# Changing a minibinder against phosphatidylserine decarboxylase, step by step

The target, a bacterial phosphatidylserine decarboxylase: MAEPIRFYNRYTRKIEAEKMYGERWVRMAYENPVGRFFVWAMARRAAFSRYYGTKMNKRVSALRILPFIAQYDINPDEFAKSPFDYKTFNEFFFRALKPECRPIAAGEKVAVFPADGRHLAFQDVAQAPGFYVKGVTFTLAELLGEASLPADQQTLAKTFTGGAMVISRLCPVDYHRFHFPVSGLPAESRRIDGWLYSVSPVALRRNLRYLIANKREITLIDSPQFGQVAMIEIGATNVGSISQTFVPGREVKKGDEKGMFAFGGSCVVTVFQRGRIRFDADVLQQSAEHMETFARMGDRLGEAP

The starting minibinder, 79 residues long: SSEKEKIKEIKKEILRLLKKARKSGNEKEIELLQAFQLLFELYEQGKLSAKKVLKFVEKGMESSDFYEEFKELAKKVFS

Structure prediction before any mutation:
Amino acid sequence: MAEPIRFYNRYTRKIEAEKMYGERWVRMAYENPVGRFFVWAMARRAAFSRYYGTKMNKRVSALRILPFIAQYDINPDEFAKSPFDYKTFNEFFFRALKPECRPIAAGEKVAVFPADGRHLAFQDVAQAPGFYVKGVTFTLAELLGEASLPADQQTLAKTFTGGAMVISRLCPVDYHRFHFPVSGLPAESRRIDGWLYSVSPVALRRNLRYLIANKREITLIDSPQFGQVAMIEIGATNVGSISQTFVPGREVKKGDEKGMFAFGGSCVVTVFQRGRIRFDADVLQQSAEHMETFARMGDRLGEAP
Amino acid sequence: SSEKEKIKEIKKEILRLLKKARKSGNEKEIELLQAFQLLFELYEQGKLSAKKVLKFVEKGMESSDFYEEFKELAKKVFS
């Protein structure tokens, strides 16, 4: 038996085991050389994810909704609409929640988690030993789509050098709409094309560079309290689209909806400038021990100094 | 256990209602009742608890065209 993926639940204050959707497939695909060849040849490609997505848009896929909710302990009382009223699996997957189920932490200096999920937070990405941001994994320039530019033209990488980063991993069972972690003025999102590798821990412990190989969208937010903030939504296997629902150039309030992922595992990376945020102690302590923290969208992430 | 017996009773009623829905061509109800059959399969495979299956069946039937017929069994089973 392979070891379960464990995470810290900040609400129960316990280490819990993740019930992974499609665990056998992910392990078969990523934990052996034959599987990884299939991923390289077939599964990472957009056509693969589009084919799967079209199946989950068919009426018959609705039969999968109730077993999925029951098997993965999803709480249907949080849904904005009855779990029995969804017409397709994808409609259920894009579910909205009742606003009172995701209260937005108050305070002008408080930033919130942009999505439900399992989070890793690094107060200084350059000093996060033995984890994502060692030079051996990927650089800010690679993440931000500036790697092919001369160093003096990598303006975003310079802006965020020495900054703080939170990596939010959304499991297929999680609520998949993402929200603004801060108030401010968002620019138009810029798309970086790429593949659709899995972002589950099974895949990422084999190759963390999947985060920069995958299709992603980058949005800069000019925040009064936090300065420039970069939000990066990263697609994954079966997540063939990232849909932005905000209006670029119009001010947003912390907690406003930003967009949503198609079905599958997904990732949001949020980058703050040096000295502009201090993350909460629990998520930092757990991240230092290589343990993800479960937190809900709108819950407190940290505070401007 | 008492919950196993409750599931057997509910399963029989769901089969009866499914036959009725098929005879009348009520596609919405056919789909709902078939989803419950998938829950019973998961229970039989040991992947769901009896309590959870019964909870979702009761909740789903509340919006069903067959709720009034189901209601008497529900009082007996879920009391």
């Amino acid at each position: 038996m392979a070891e379960p993926i464990r995470f810290y639940n900040r609400y129960t204050r316990k280490i819990e085991a993740e019930k992974m959707y499609g665990e056998r497939w992910v392990r078969m695909a990523y934990e052996n050389p034959v599987g990884r060849f299939f991923v390289w040849a077939m599964a990472r490609r957009a056509a693969f994810s589009r084919y799967y997505g079209t199946k989950m848009n068919k009426r018959v896929s609705a039969l999968r909704i109730l077993p999925f909710i029951a098997q993965y302990d999803i709480n249907p009382d949080e849904f904005a609409k009855s779990p029995f009223d969804y017409k397709t699996f994808n409609e259920f997957f894009f579910r909205a929640l009742k606003p009172e189920c995701r209260p937005i932490a108050a305070g002008e200096k408080v930033a919130v988690f942009p999505a439900d999920g399992r989070h890793l937070a690094f107060q200084d990405v350059a000093q996060a030993p033995g984890f994502y941001v060692k030079g051996v994994t990927f650089t800010l320039a690679e993440l931000l789509g500036e790697a092919s530019l001369p160093a003096d033209q990598q303006t975003l990488a310079k802006t965020f050098t020495g900054g703080a980063m939170v990596i939010s991993r959304l499991c297929p069972v999680d609520y998949h709409r993402f929200h603004f972690p801060v108030s401010g003025l968002p620019a138009e999102s810029r798309r970086i094309d790429g593949w659709l590798y899995s972002v589950s821990p099974v895949a990422l412990r084999r190759n963390l560079r999947y985060l920069i190989a995958n299709k992603r969208e980058i949005t800069l937010i000019d925040s009064p309290q936090f300065g420039q903030v970069a939000m990066i939504e990263i697609g994954a296997t079966n997540v063939g689209s990232i849909s932005q629902t905000f209006v670029p150039g119009r001010e947003v309030k912390k907690g406003d909806e930003k967009g949503m992922f198609a079905f599958g595992g997904s990732c949001v990376v949020t980058v703050f400038q040096r000295g502009r945020i201090r993350f909460d102690a629990d998520v930092l302590q757990q991240s230092a021990e290589h343990m993800e923290t479960f937190a809900r969208m709108g819950d407190r992430l940290g505070e401007a100094p | 256990s008492s919950e196993k017996e409750k599931i057997k009773e509910i399963k029989k009623e769901i089969l009866r209602l499914l036959k009725k829905a098929r005879k009348s061509g009520n596609e919405k109800e056919i789909e709902l009742l078939q989803a419950f059959q998938l829950l019973f399969e998961l229970y039989e495979q040991g992947k769901l608890s009896a309590k959870k299956v019964l909870k979702f069946v009761e909740k789903g039937m509340e919006s069903s065209d067959f709720y009034e017929e189901f209601k008497e069994l529900a009082k007996k089973v879920f009391s």

The site centered on a target helix presenting nonpolar Leu63, Leu66, Pro67 and Ala70, bordered by Phe84 and the charged Arg59, Asp73, Asp77 and Asp85. The binder faced it with its second and third helices. All structures and binding effects here were predicted by computation, and none is an experimental finding.

## Step 1

Our model estimated that phenylalanine in place of Glu31, valine in place of Phe36 and methionine in place of Leu38 boosted binding. On the binder's second helix, position 31 traded a salt bridge to target Arg59 for packing against Arg59, Ala62 and Leu63, possibly burying more nonpolar surface. Val36 only grazed target Leu66, while Met38 kept leucine's partners. This design became the baseline.

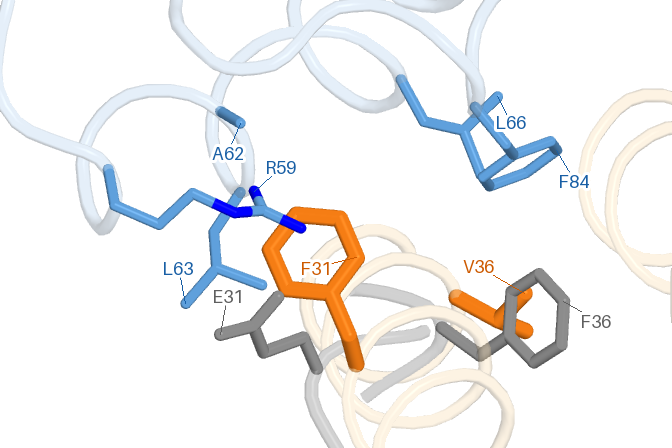
Phenylalanine in place of Glu31 and valine in place of Phe36 (old side chains gray, new orange), near target Arg59, Leu63 and Leu66 (blue). These views use one predicted model apiece and draw its polar contacts as dashes; the text follows the consensus of the predictions, so the two can differ.

## Step 2

Serine in place of Ala35, glutamate in place of Lys59 and arginine in place of Ser63 were assessed together. Predicted verdict: a loss. On the third helix, Arg63 gained a salt bridge to target Asp85 but gave up packing on Phe84, while Glu59 lost target Pro76 and Asp77. The baseline stood.

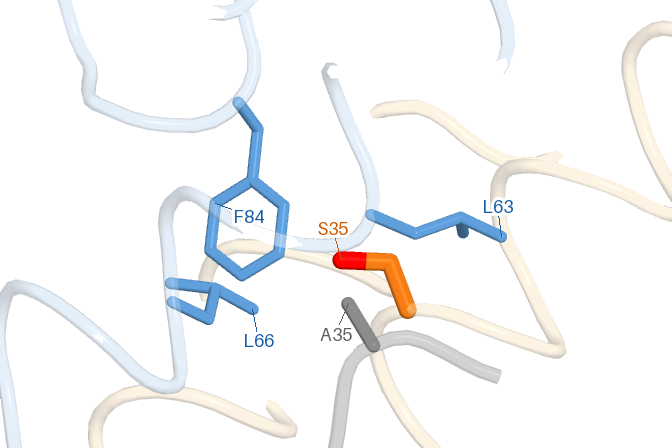
Serine in place of Ala35, near target Leu63, Leu66 and Phe84.

## Step 3

With isoleucine in place of Phe31 and serine in place of Ala35, the design was predicted to bind far better. Ile31 kept the ring's three partners, Ser35 settled against target Leu63, and binder Leu42 reached target Gln71, although the salt bridge to target Asp77 disappeared. A less bulky residue at 31 may have seated the helix better, but neither change was tested alone. Both were carried forward.

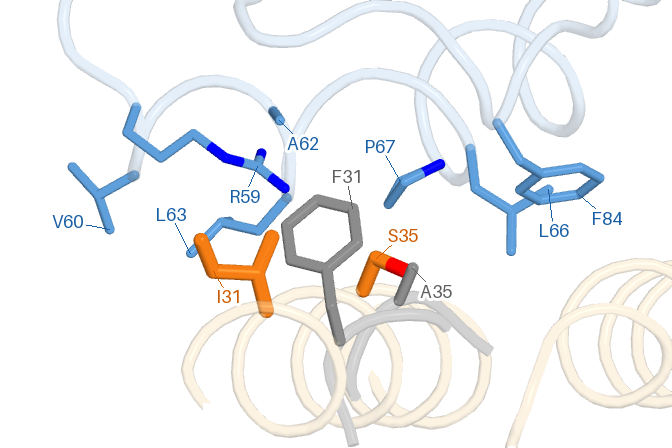
Isoleucine in place of Phe31 and serine in place of Ala35, near target Arg59, Ala62, Leu63 and Leu66.

## Step 4

The variant with glutamate in place of Ser35, methionine in place of Phe56 and valine in place of Lys59 was assessed; the computed verdict was strongly detrimental. The binder shifted, its Ile31 and Met38 both left target Leu63, and Met56 lost the ring's packing on target Ile69 and Ala70. A carboxylate at 35 probably suited this nonpolar surface poorly.

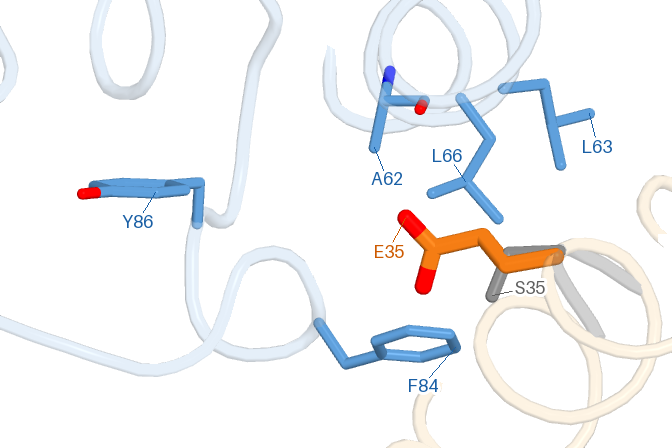
Glutamate in place of Ser35, near target Ala62, Leu63 and Leu66, with the old binder laid onto the new pose.

## Step 5

The variant with valine in place of Ile31 and phenylalanine in place of Leu48 was expected to lose much affinity. The shorter Val31 no longer reached target Arg59. In the binder's loop, Phe48 added target Gln71, but binder Leu42 lost both that residue and Pro67, perhaps displaced by the ring.

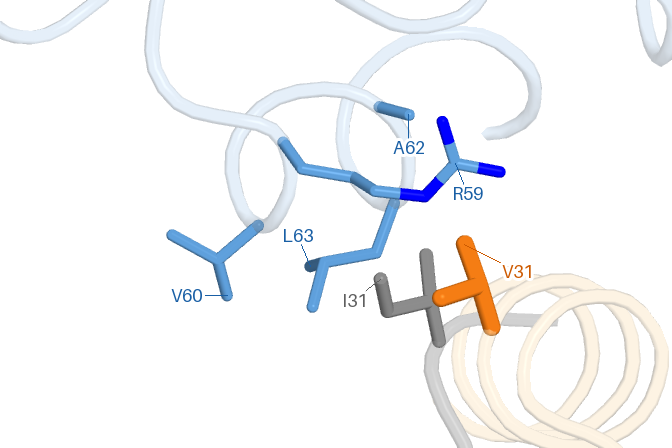
Valine in place of Ile31, near target Arg59, Ala62 and Leu63.

## Step 6

Our model estimated that isoleucine in place of Ser35, glutamine in place of Leu39 and glycine in place of Leu42 greatly diminished binding. No reliable bound arrangement emerged. The two leucines had covered target Leu66, Pro67 and Gln71, a surface that polar glutamine and helix-loosening glycine would presumably cover poorly.

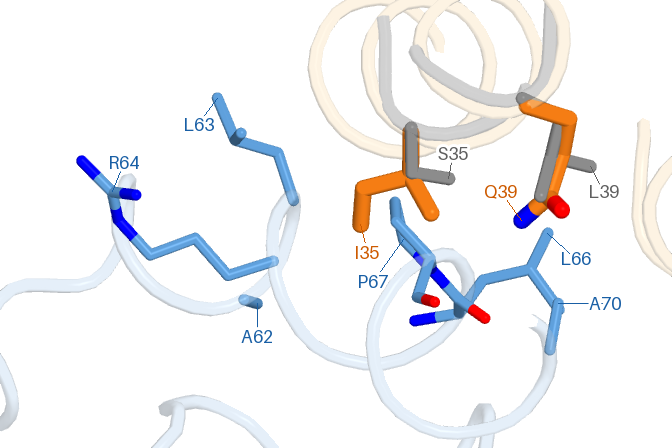
Isoleucine in place of Ser35 and glutamine in place of Leu39, laid onto the earlier pose near target Leu63, Leu66 and Pro67.

## Step 7

Glutamine in place of Lys28, phenylalanine in place of Met38 and arginine in place of Lys59 were assessed. Predicted verdict: a loss. Positions 28 and 38 kept their partners, while the new arginine left target Phe84 for Pro76 and a salt bridge with Asp77. These contacts did not clearly explain the decline.

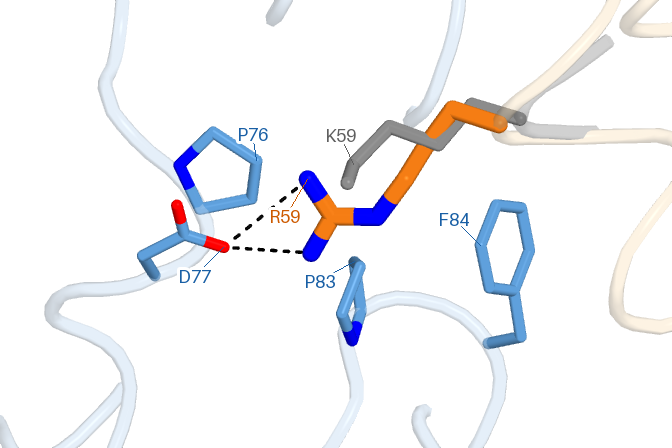
Arginine in place of Lys59, near target Pro76, Asp77 and Phe84.

## Step 8

With arginine in place of Gln34, phenylalanine in place of Val36 and arginine in place of Ser63, the design was predicted to bind better. Arg34 stayed on target Leu63, and the restored Phe36 reached target Leu66. Binder Arg63 paired with the negatively charged target Asp85, this time keeping Phe84. Elsewhere, binder Glu27 met target Arg59, and binder Lys52 hydrogen-bonded to the backbone of target Ala70. All three changes entered the baseline, their shares of the gain unknown.

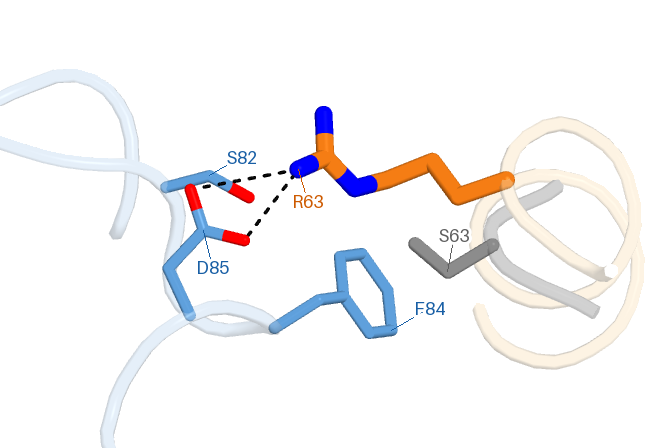
Arginine in place of Ser63, near target Ser82, Phe84 and Asp85.

## Step 9

For alanine in place of Ile31, glutamate in place of Leu32 and isoleucine in place of Leu42, the computed verdict was strongly detrimental. The binder could not be placed with confidence. Alanine probably fell short of the patch around target Ala62, and glutamate put a charge where leucine had met the ring of target Phe84.

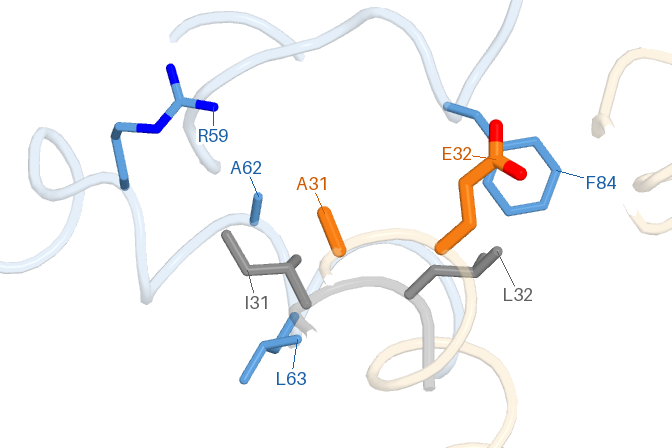
Alanine in place of Ile31 and glutamate in place of Leu32, near target Arg59, Ala62, Leu63 and Phe84.

## Step 10

The variant with methionine in place of Leu39, glutamate in place of Lys47 and valine in place of Leu48 was expected to roughly keep the baseline's affinity. Met39 preserved nonpolar contact with target Leu66 and Pro67. Glu47 formed a salt bridge with target Lys19 and Val48 added target Gln71, while binder Glu27 left target Arg59. None of the changes was kept.

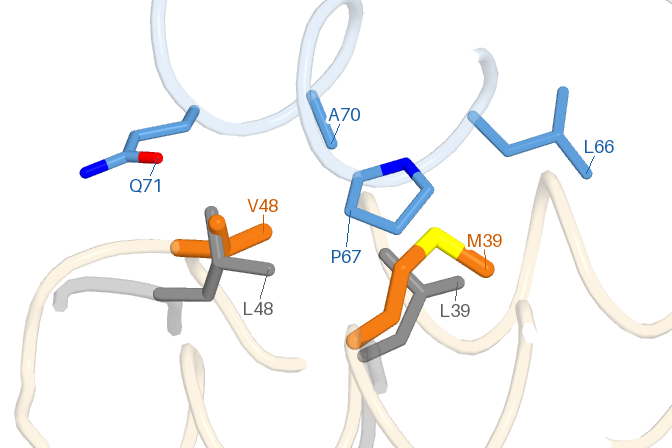
Methionine in place of Leu39 and valine in place of Leu48, near target Leu66, Pro67, Ala70 and Gln71.

## Step 11

Our model estimated that methionine in place of Leu39, glutamate in place of Lys47 and tyrosine in place of Phe56 left binding about the same. Tyr56 covered target Leu66, Ile69 and Ala70 as phenylalanine had, suggesting that either ring fitted. Met39 again kept its partners, and Glu47 only brushed target Gln71. The baseline stood.

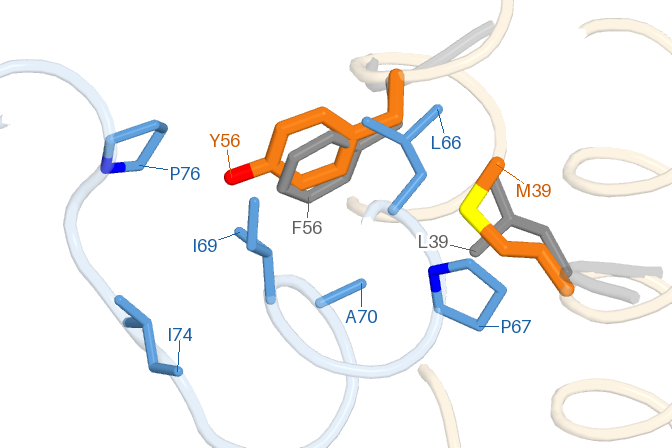
Tyrosine in place of Phe56 and methionine in place of Leu39, near target Leu66, Pro67, Ile69 and Ala70.

## Step 12

Lysine in place of Arg34, isoleucine in place of Met38 and glutamate in place of Lys59 were assessed. Predicted verdict: neutral. Lys34 still met target Leu63, while Ile38 retained only target Pro67. Glu59 lay against target Phe84 as lysine had, so charge seemed to matter little there in this baseline, which was retained.

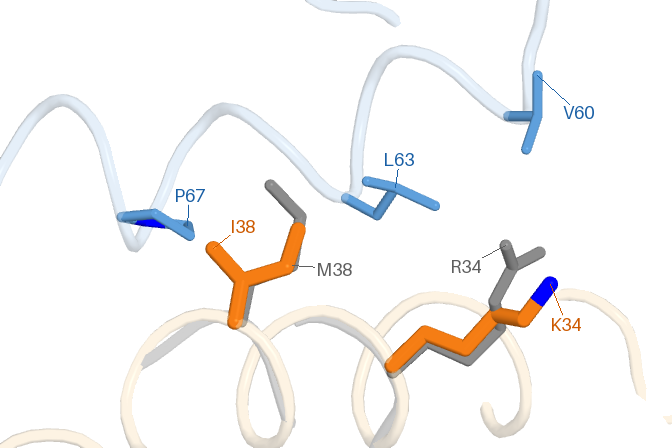
Isoleucine in place of Met38 and lysine in place of Arg34, near target Val60, Leu63 and Pro67.

## Step 13

With arginine in place of Glu27, asparagine in place of Ser35 and glutamate in place of Arg63, the design was predicted to bind far worse. No dependable complex was found. The charge reversals could have set arginine against target Arg59 and glutamate against target Asp85, while asparagine may have crowded target Leu63.

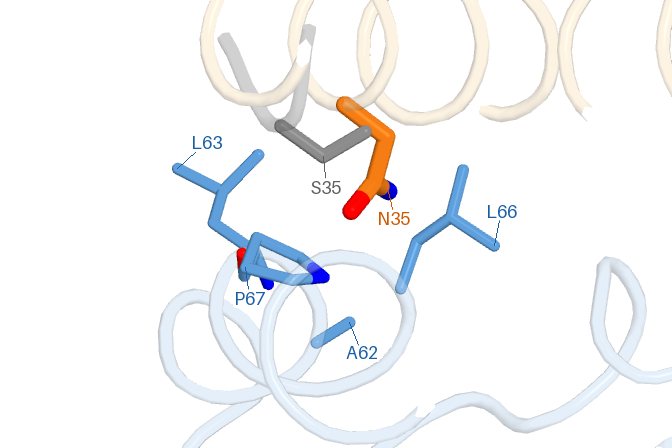
Asparagine in place of Ser35, near target Ala62, Leu63 and Leu66.

## Step 14

For alanine in place of Ser35, tyrosine in place of Leu48 and methionine in place of Lys52, the computed verdict was strongly detrimental. The binder's placement became uncertain. Methionine could not reproduce lysine's salt bridge to target Asp73 or its hydrogen bond to Ala70, and tyrosine added bulk to the loop. Earlier designs had accommodated Ala35, making it a less likely cause.

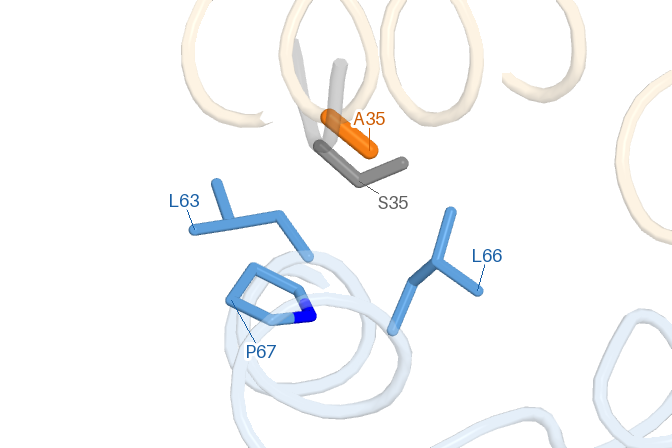
Alanine in place of Ser35, laid onto the earlier pose near target Leu63, Leu66 and Pro67.

## Step 15

The variant with isoleucine in place of Lys28, tyrosine in place of Leu32 and asparagine in place of Leu42 was expected to lose much affinity. Ile28 remained peripheral, and Tyr32 added a hydrogen bond to the backbone of target Phe84. Polar Asn42 lost leucine's packing on target Pro67 and Gln71, a plausible cause that echoed step 5.

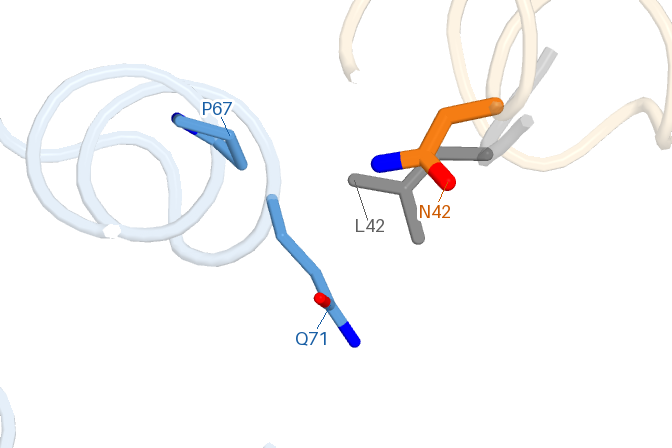
Asparagine in place of Leu42, near target Pro67 and Gln71.

## Step 16

Our model estimated that leucine in place of Ile31, phenylalanine in place of Leu48 and leucine in place of Phe56 greatly diminished binding. Leu31 exchanged target Ala62 for Val60, Phe48 stayed on target Ala70, and Leu56 lost the ring's packing. Binder Leu39 also left target Pro67. All three positions remained hydrophobic, so shape probably mattered.

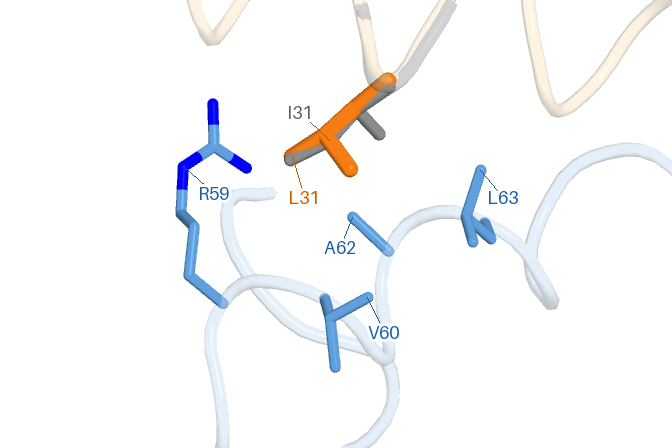
Leucine in place of Ile31, near target Arg59, Val60, Ala62 and Leu63.

## Step 17

Methionine in place of Leu39 and glutamate in place of Lys59 were assessed. Predicted verdict: neutral. Met39 still covered target Leu66 and Pro67, and Glu59 still met target Phe84, although binder Phe36 slipped off target Leu66. Neither change was kept.

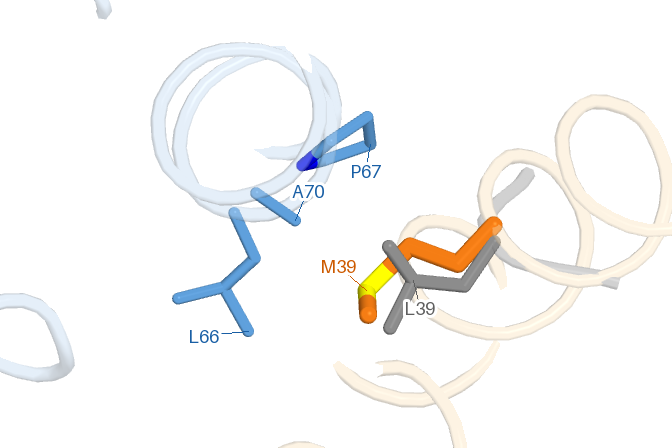
Methionine in place of Leu39, near target Leu66, Pro67 and Ala70.

## The final design and what the target favored

The best design came from step 8 and was predicted to bind far better than the start: SSEKEKIKEIKKEILRLLKKARKSGNEKEIILLRSFQMLFELYEQGKLSAKKVLKFVEKGMERSDFYEEFKELAKKVFS

It differed from the start at Ile31, Arg34, Ser35, Met38 and Arg63, and its interface was modelled with confidence.

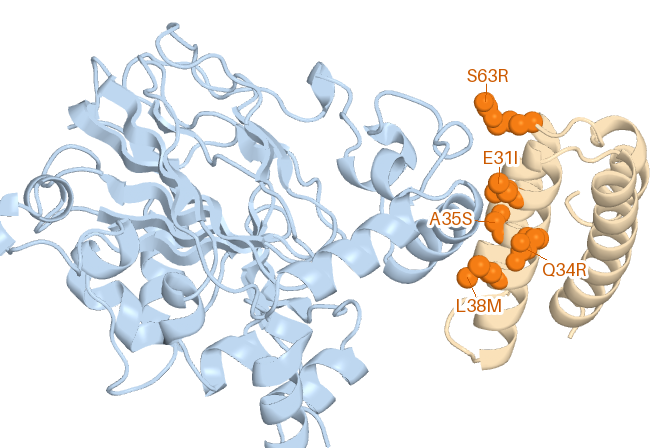
The final complex, with the target pale blue, the binder pale orange and side chains that differ from the start as orange spheres.

The predictions favored a nonpolar binder face along the target helix: isoleucine at 31, leucine at 32 and 42, leucine or methionine at 39, and an aromatic ring at 56, with a small serine at 35. At the edges, they favored binder Lys52 and Arg63 opposite target Asp73 and Asp85. Binder positions 34, 47 and 59 tolerated some variation.

The predictions disfavored designs with larger residues at 35, rings at 48, shortened side chains at 31, polar residues at 39 or 42, or like charges facing each other, and an extra salt bridge did not ensure a gain. Because changes always came in groups, each of these preferences remained an inference.